Side-chain swaps in a nanobody against an SprT-like protein

The target was an SprT-like family protein from the DPANN group.

Target sequence: MKSKEILIKKELFQLSNELGLKYNPNWFNFIWIKKEQETLTEYLSDCKNPIYERYGKTLQERIKNLNKFYNSLDYQSCIKRYGGQVFNKKSISLLKKSMKKITNKEILKILDDLLIRIKKHNPRFNKIALLTETKREDELKILYYRVLRHEWIHILLDENKIRFKNWRYNEGLVIYFEAYLDNILSRLEKPLKREECSFNIECFKKAVYFKRFLGDKPEISRIRGLMRKVN

Starting nanobody, numbered sequentially along the chain: DVQLVESGGGLVQAGGSLGLSCAASGTDIRGDLMGWYRQAPGKQREMVATSLNEGYISYADSAKGRFTISRDNAKNTVYLQMNSLKPEDTAVYYCNYYELYGPRIAGEYWGQGTQVTVSS

Computed backbone of the complex, before any changes:
């Protein structure tokens, strides 16, 4: 376990105390995926792994069967779509929908068996974080911990039943809390820069809304009141 | 406008120490990624150290154990303390700032650089 994961848990513990939220450090788990191909090769080379044994007795057989899975996916779209997202029942359902473009039921079964293995090792585990390769991997790898914190704030809020039906509100609220934790709430009053992607623009608009609604000091009762109004 | 001004470069003997500073203006660096990069003549620019808030620090292998990155948020300044300097550390040192929204880079800014020369 890395010392930086402990720092994030400490930040979220302090946040939970300030807001009167339930906190359990065992909610926060992740699977590290630097490069999809490298991570899959590591799992496939584990010849004693019972999940992969059912799809081939040799490494070559396992690679062949799982390569059919990866050849049928839009690799870049999956990385962009699921990089940094929390794996929960919804995220796993979206991944399964992407895999339905694949005719091989055995590949889909491998992903279901992987989920079972994750739950077996962590009985309370319902969410995982998927980290993707960043631009300038060696120069910017520290940003992996910002991706992890972003996803773990989602988990903290969801475990406290703070969840909007419109997913943009959920993203906006997490961005607001990130700005609160980093003492940069003033940035939520400024126009977006030209380089901001269109996905972030809508989420940023919701973060600006939360800054206007909550000001500089979040109160959970106000957030819950808003949930009832807009949900 | 974001401005980054490096200072503290100069000539130092091998085995010596040097402290670099990077003062930022037009932004609040708290919560953003700050870093030191260097470029020796005829070589590509390389990362030396990066800092993402207190407690989130990364070093290049060549810098570990000799260099320390730190921040003073009140002065909006990031530092690089360089100890046990070697002639191989001779380069132009650049301050770098990435403005962040969550894990995304919204802006990338560089200082003009400061020369560090380590004599044998």
């Amino acid at each position: 376990m890395k010392s930086k994961e402990i720092l994030i848990k400490k930040e979220l513990f302090q946040l939970s105390n300030e807001l009167g939220l339930k906190y359990n450090p065992n909610w926060f788990n992740f699977i590290w995926i630097k490069k999809e191909q490298e991570t899959l090769t590591e799992y496939l080379s584990d010849c004693k792994n019972p999940i992969y044994e059912r799809y081939g007795k040799t490494l070559q057989e396992r690679i062949k069967n799982l390569n059919k899975f990866y050849n049928s996916l839009d690799y870049q779209s999956c990385i962009k779509r699921y990089g940094g997202q929390v794996f929960n029942k919804k995220s796993i359902s979206l991944l399964k929908k992407s895999m339905k473009k694949i005719t091989n039921k055995e590949i889909l079964k491998i992903l279901d068996d992987l989920l079972i293995r994750i739950k077996k090792h962590n009985p309370r585990f319902n969410k995982i974080a998927l980290l993707t390769e960043t631009k300038r991997e060696d120069e910017l790898k520290i940003l992996y911990y910002r991706v992890l914190r972003h996803e773990w704030i989602h988990i903290l809020l969801d475990e406290n039943k703070i969840r909007f039906k419109n997913w943009r509100y959920n993203e906006g609220l997490v961005i607001y809390f990130e700005a609160y934790l980093d003492n940069i709430l003033s940035r939520l009053e400024k126009p977006l820069k030209r380089e901001e992607c269109s996905f972030n623009i809508e989420c940023f608009k919701k973060a600006v809304y939360f800054k206007r609604f909550l000001g500089d000091k979040p109160e959970i009762s106000r957030i819950r009141g808003l949930m009832r109004k807009v949900n | 406008d974001v401005q980054l001004v490096e200072s503290g470069g100069g000539l130092v003997q091998a085995g010596g120490s040097l402290g670099l500073s990077c003062a930022a203006s037009g932004t609040d660096i708290r919560g953003d990624l700050m870093g030191w990069y260097r470029q020796a003549p005829g070589k590509q620019r390389e990362m030396v150290a990066t800092s993402l808030n207190e407690g989130y620090i990364s070093y290049a292998d060549s810098a570990k154990g000799r260099f320390t990155i730190s921040r003073d948020n009140a002065k909006n300044t990031v530092y690089l303390q360089m100890n046990s300097l070697k002639p191989e550390d001779t380069a132009v040192y650049y301050c770098n700032y990435y403005e962040l929204y969550g894990p995304r880079i919204a802006g990338e800014y560089w200082g003009q650089g400061t020369q560090v020369t380590v004599s044998s």

All structures, and all verdicts on whether binding rose, fell or held steady, were computed rather than measured.

The first candidate swapped G to A at position 102, in the nanobody's CDR3 loop, where the glycine had grazed target residues R146 and E178. Computed binding went down, so the starting design remained the parent, the best design so far and the basis for the next swap. The candidate could not be placed reliably on the target. The site may have needed glycine's small size or unusual backbone freedom.

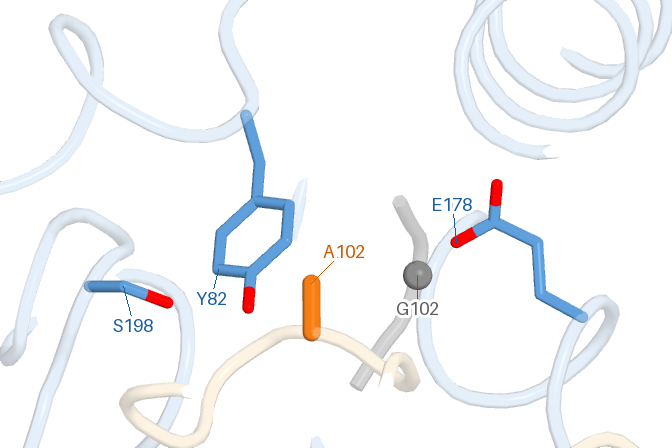
G to A at position 102, with the old residue in gray, the new one in orange and target residues Y82, E178 and S198 in blue. Throughout, dashed lines are the polar contacts of just the one model drawn; the text goes by what most predictions agree on, which may be fewer bonds.

The second candidate combined Y to F at position 56 in CDR2 with Y to D at position 101 in CDR3. Y56 had rested against the target's K4, L7, I142 and Y145, and Y101 against its F204. The pair was predicted to weaken binding and was dropped. No dependable binding geometry emerged. A charge beside F204 could have been costly, but its effect could not be separated from the loss of the hydroxyl at position 56.

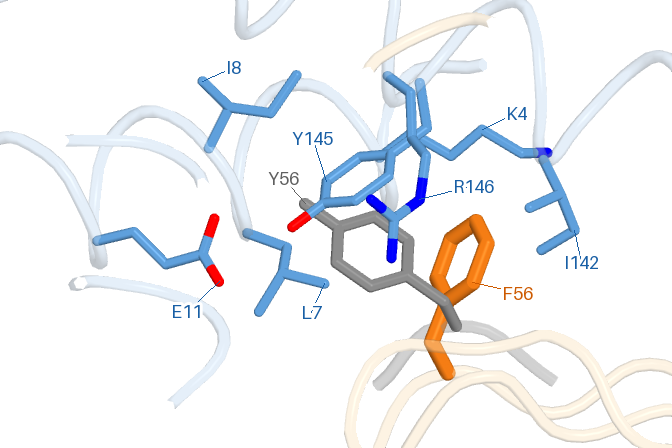
Y to F at position 56, with target residues including K4, L7, I142 and Y145.

Next came I to G at position 105, where the CDR3 isoleucine had leaned on the target's L143. The calculation disfavored this swap, and the parent stood. The new contacts were uncertain, but removing the side chain probably gave up hydrophobic packing and loosened the loop.

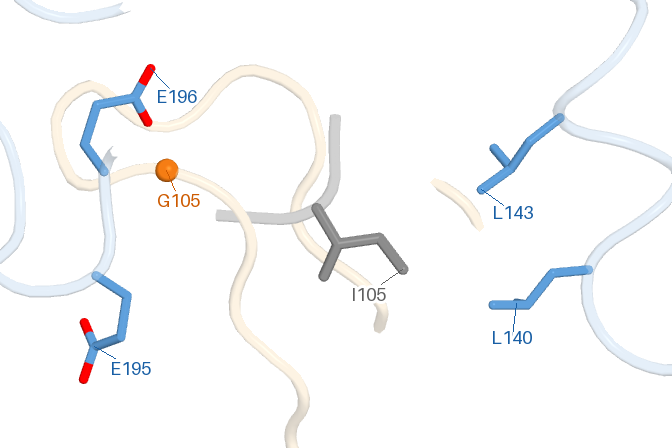
I to G at position 105, laid onto the parent's pose near target residues L140 and L143.

Another candidate swapped G to L at position 102, again replacing the glycine that skimmed the target's R146 and E178. It was predicted to bind worse and was set aside. Its position on the target was unresolved. Since both a small and a large side chain had been disfavored, a need for glycine itself became more plausible.

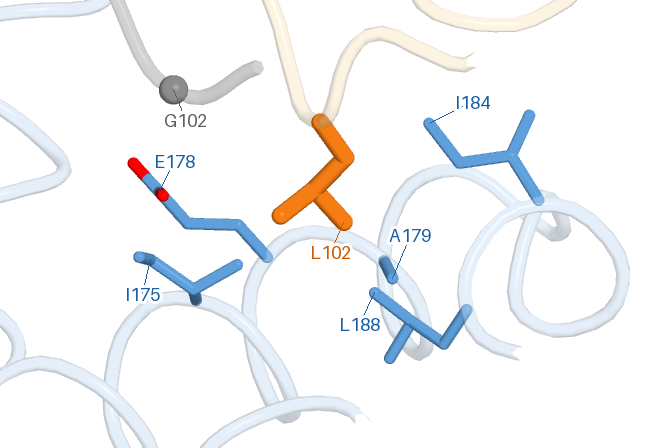
G to L at position 102, overlaid on the parent's pose among target residues I175, E178, I184 and L188.

T to N at position 50 in CDR2 was then paired with Y to P at position 109 in CDR3. T50 had only brushed the target's E139 and I142, and Y109 had made no lasting contact. Computed binding fell, and neither swap was kept. There was no trustworthy model of the complex to explain why. Proline restricts the backbone and might have distorted CDR3, although either swap could have been responsible.

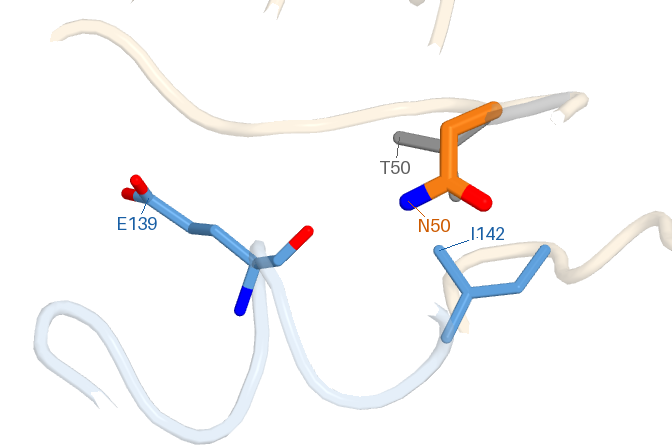
T to N at position 50, superimposed on the parent's pose beside target residues E139 and I142.

The next pair was L to I at position 33 in CDR1 and L to P at position 52 in CDR2. Both leucines had lain against the target's I142 and L143, with L52 also reaching R146. The modelled interface deteriorated, so both leucines stayed. The candidate found no well-defined placement. One or both swaps may have spoiled the fit to this hydrophobic helical surface, since nonpolar side chains differ in shape and reach.

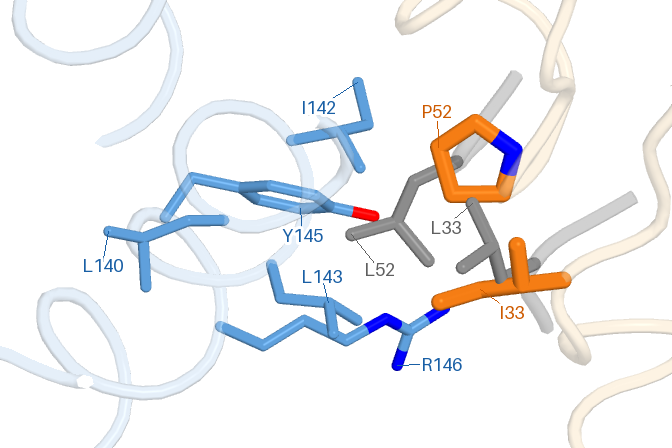
L to P at position 52 and L to I at position 33, with target residues I142, L143 and R146.

A single swap followed, D to N at position 32, where the CDR1 aspartate had formed a salt bridge with the target's R187. Computed binding went up, and this candidate became the parent. N32 held the same arginine through a hydrogen bond. A neutral amide generally costs less to remove from water than a carboxylate, which may have outweighed the lost charge pairing.

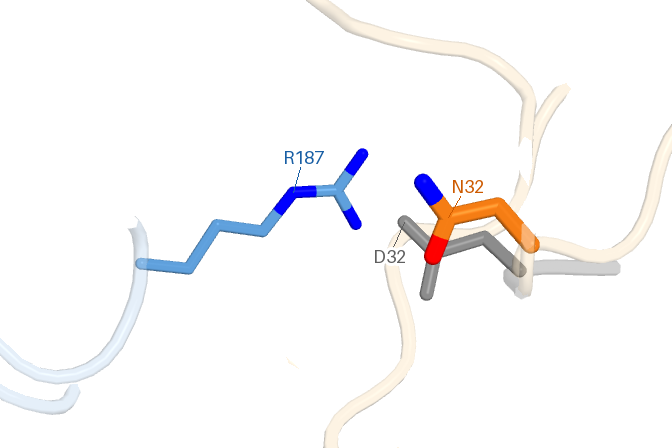
D to N at position 32, with target residue R187.

The following candidate swapped Y to F at position 101. In the new parent, this tyrosine sat against the target's R187, L192 and F204. Computed binding dropped sharply, and the swap was discarded. Only a hydroxyl had been removed, and without a reliable structure the contacts did not explain so large an effect.

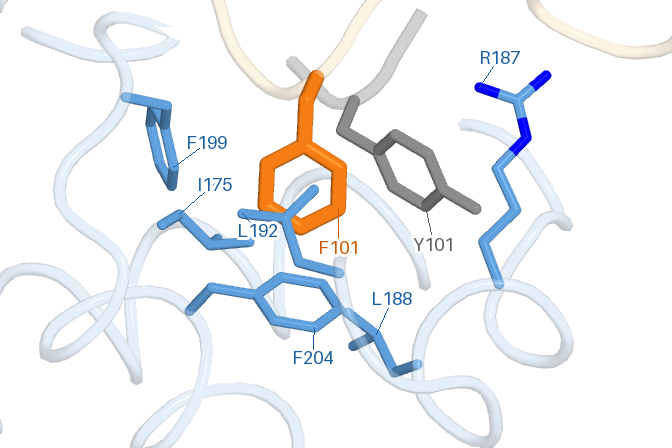
Y to F at position 101, with target residues including R187, L188, L192 and F204.

D to G at position 28 replaced a CDR1 residue whose backbone had hydrogen-bonded to the target's R187. The candidate was predicted to bind far worse, leaving the parent unchanged. How it would sit on the target was unclear. Although the bond had come from the backbone, the aspartate side chain may have helped shape the loop or attract the arginine.

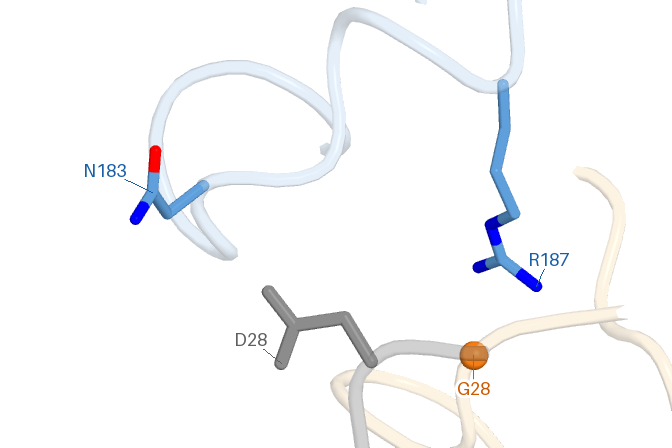
D to G at position 28, with target residues N183 and R187.

Then came Y to R at position 56. The parent's tyrosine nestled among the target's K4, L7, I8 and Y145 and hydrogen-bonded to the backbone of I8. The swap was predicted to weaken binding and was not retained. No clear arrangement was obtained, but a flexible, positive side chain was probably a poor substitute for a ring among largely nonpolar neighbors and a lysine.

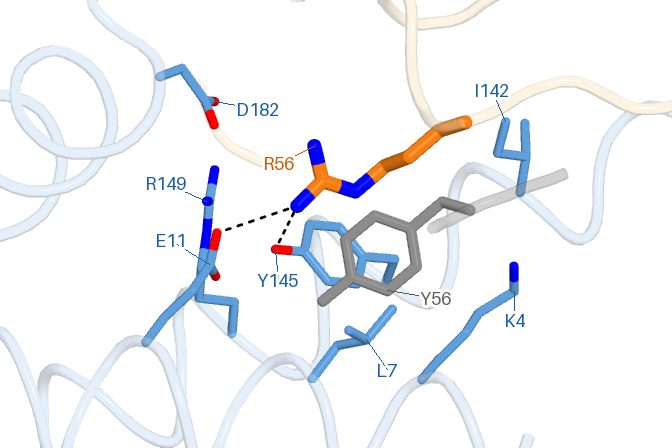
Y to R at position 56, with target residues including K4, L7, E11 and Y145.

D to I at position 28 again altered the residue whose backbone met the target's R187. The calculation strongly disfavored it, and D28 stayed. The new contacts could not be established. Glycine's flexibility alone could not account for both results at this position, which suggested that the aspartate's charge or polarity mattered.

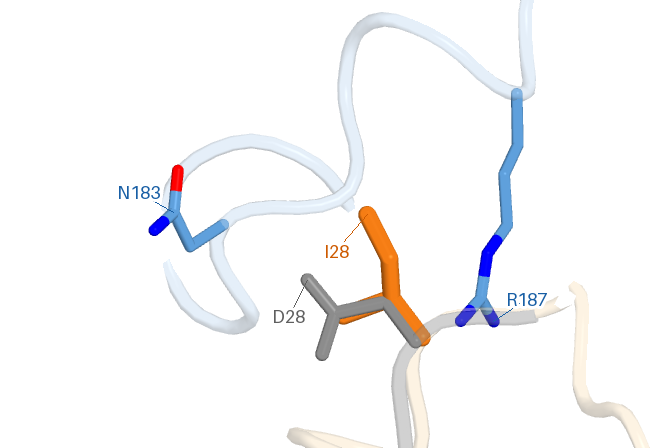
D to I at position 28, laid onto the parent's pose beside target residues N183 and R187.

Y to I at position 101 replaced the ring that lay against the target's R187, L192 and F204. This candidate was predicted to bind better and took over as the parent. I101 kept the contact with F204, and the nanobody's E99 gained a salt bridge to R187. The smaller, branched side chain may have let CDR3 settle differently around the arginine. Isoleucine also lacks a hydroxyl, so the phenylalanine result could not mean that one was required here.

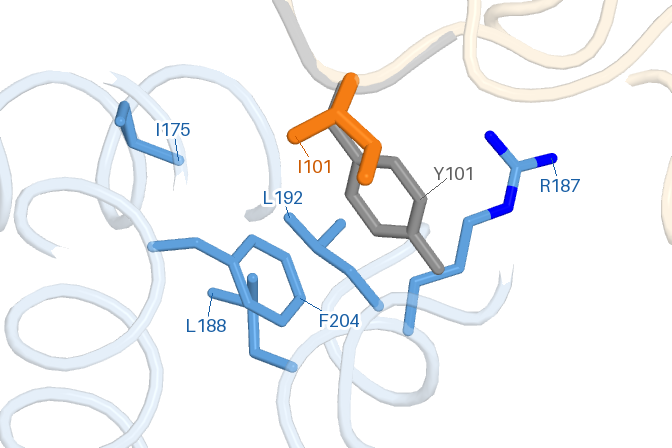
Y to I at position 101, with target residues I175, R187, L188, L192 and F204.

N to I at position 32 was next combined with G to D at position 102. N32 had hydrogen-bonded to the target's R187, while G102 had lightly touched its R146 and E178. The modelled interface deteriorated severely, and the pair was rejected. No convincing complex was predicted. Isoleucine's side chain could not make the hydrogen bond, and other replacements of G102 had already been disfavored, so either swap or both could have contributed.

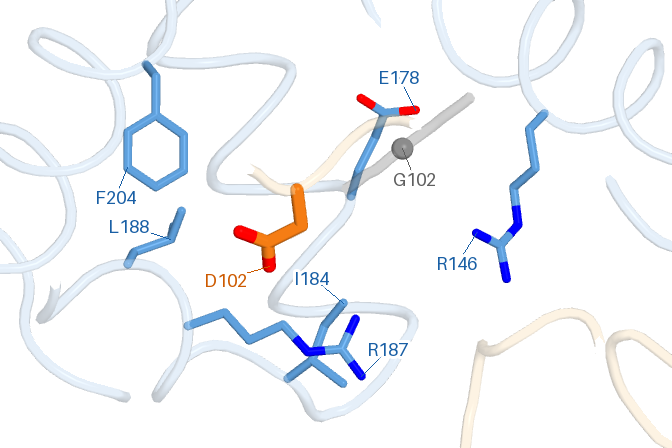
G to D at position 102, overlaid on the parent's pose with target residues including R146, E178 and R187.

A to L at position 106 enlarged a CDR3 residue that had no consistent contact with the target. The calculation favored the swap, and it was carried forward. L106 only skirted the target's L192, K193 and E196, but the nanobody's I101 now pressed against R187 and its R104 against I175. The benefit may therefore have come partly from better seating of the whole loop.

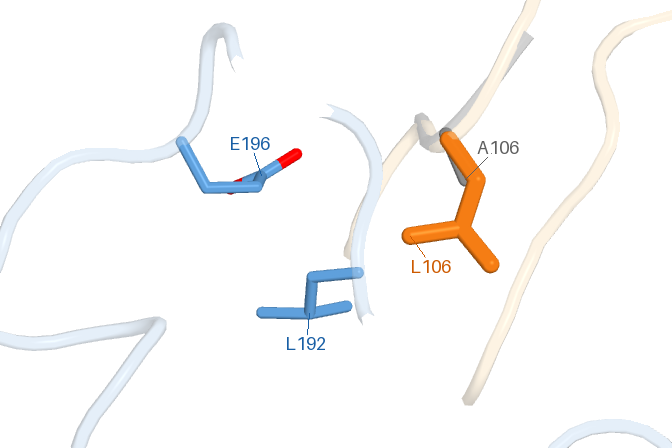
A to L at position 106, with target residues L192 and E196.

Another candidate joined E to G at position 54 in CDR2 with R to Y at position 104 in CDR3. E54 had lacked a steady partner on the target, whereas R104 had contacted I175 and hydrogen-bonded to N200. Computed binding rose, and both swaps entered the parent. Y104 fitted against the target's H150, I175, N200 and F204, while G54 just reached L7. The nanobody also gained hydrogen bonds from T27 to R187, from the N53 backbone to R146, and from Y56 to the I8 backbone. An aromatic ring plausibly suited the partly nonpolar site around position 104, but neither swap was tested alone.

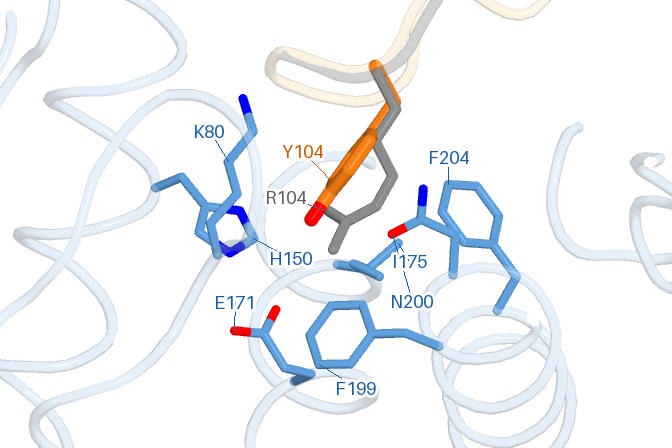
R to Y at position 104, with target residues including H150, I175, N200 and F204.

P to Y at position 103 replaced a CDR3 proline that rested on the target's R146, V147 and H150. Computed binding was essentially unchanged, and the parent was retained. Y103 met the same residues, while the neighboring Y104 lost its contact with H150. Any gain from the larger ring may have been offset by that loss.

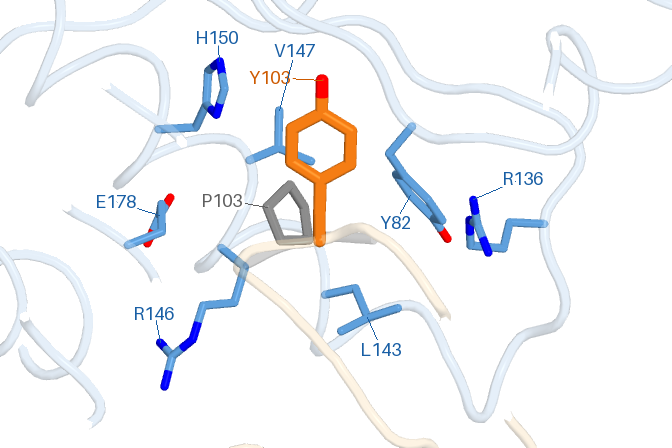
P to Y at position 103, with target residues including R146, V147 and H150.

The best design overall carried D to N at position 32, E to G at position 54, Y to I at position 101, R to Y at position 104 and A to L at position 106. It was predicted to bind far better than the starting nanobody, and its interface was modelled with confidence.

Final sequence: DVQLVESGGGLVQAGGSLGLSCAASGTDIRGNLMGWYRQAPGKQREMVATSLNGGYISYADSAKGRFTISRDNAKNTVYLQMNSLKPEDTAVYYCNYYELIGPYILGEYWGQGTQVTVSS

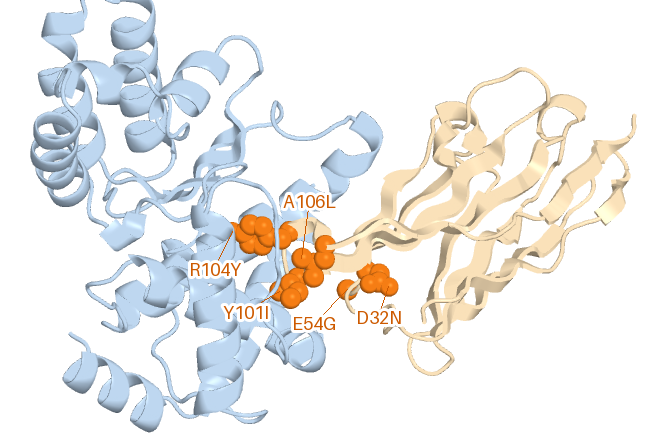
The whole final complex, with the target in pale blue, the nanobody in pale orange and the side chains that differ from the start as orange spheres.

Taken together, the predictions favored a binder that surrounded the target's R187 with polar partners. In the final model, these were the nanobody's T27, N32 and E99 and the backbones of D28, G31 and L100. Aspartate was preferred at position 28, but a neutral amide did better at position 32, so more negative charge near the arginine was not automatically helpful.

The predictions also favored well-fitted nonpolar side chains on the target's helices. The nanobody's L33, L52, L100 and I105 covered the patch formed by I142 and L143, and the ring of Y56 lay among K4, L7, I8 and Y145. Around the target's F204, the preferred combination was isoleucine at position 101, tyrosine at 104 and leucine at 106, although the tyrosine was only ever tested together with glycine at 54. The swaps to avoid, by these calculations, were replacing G102, putting glycine or isoleucine at 28, removing the side chain at 105, and introducing arginine at 56 or phenylalanine at 101.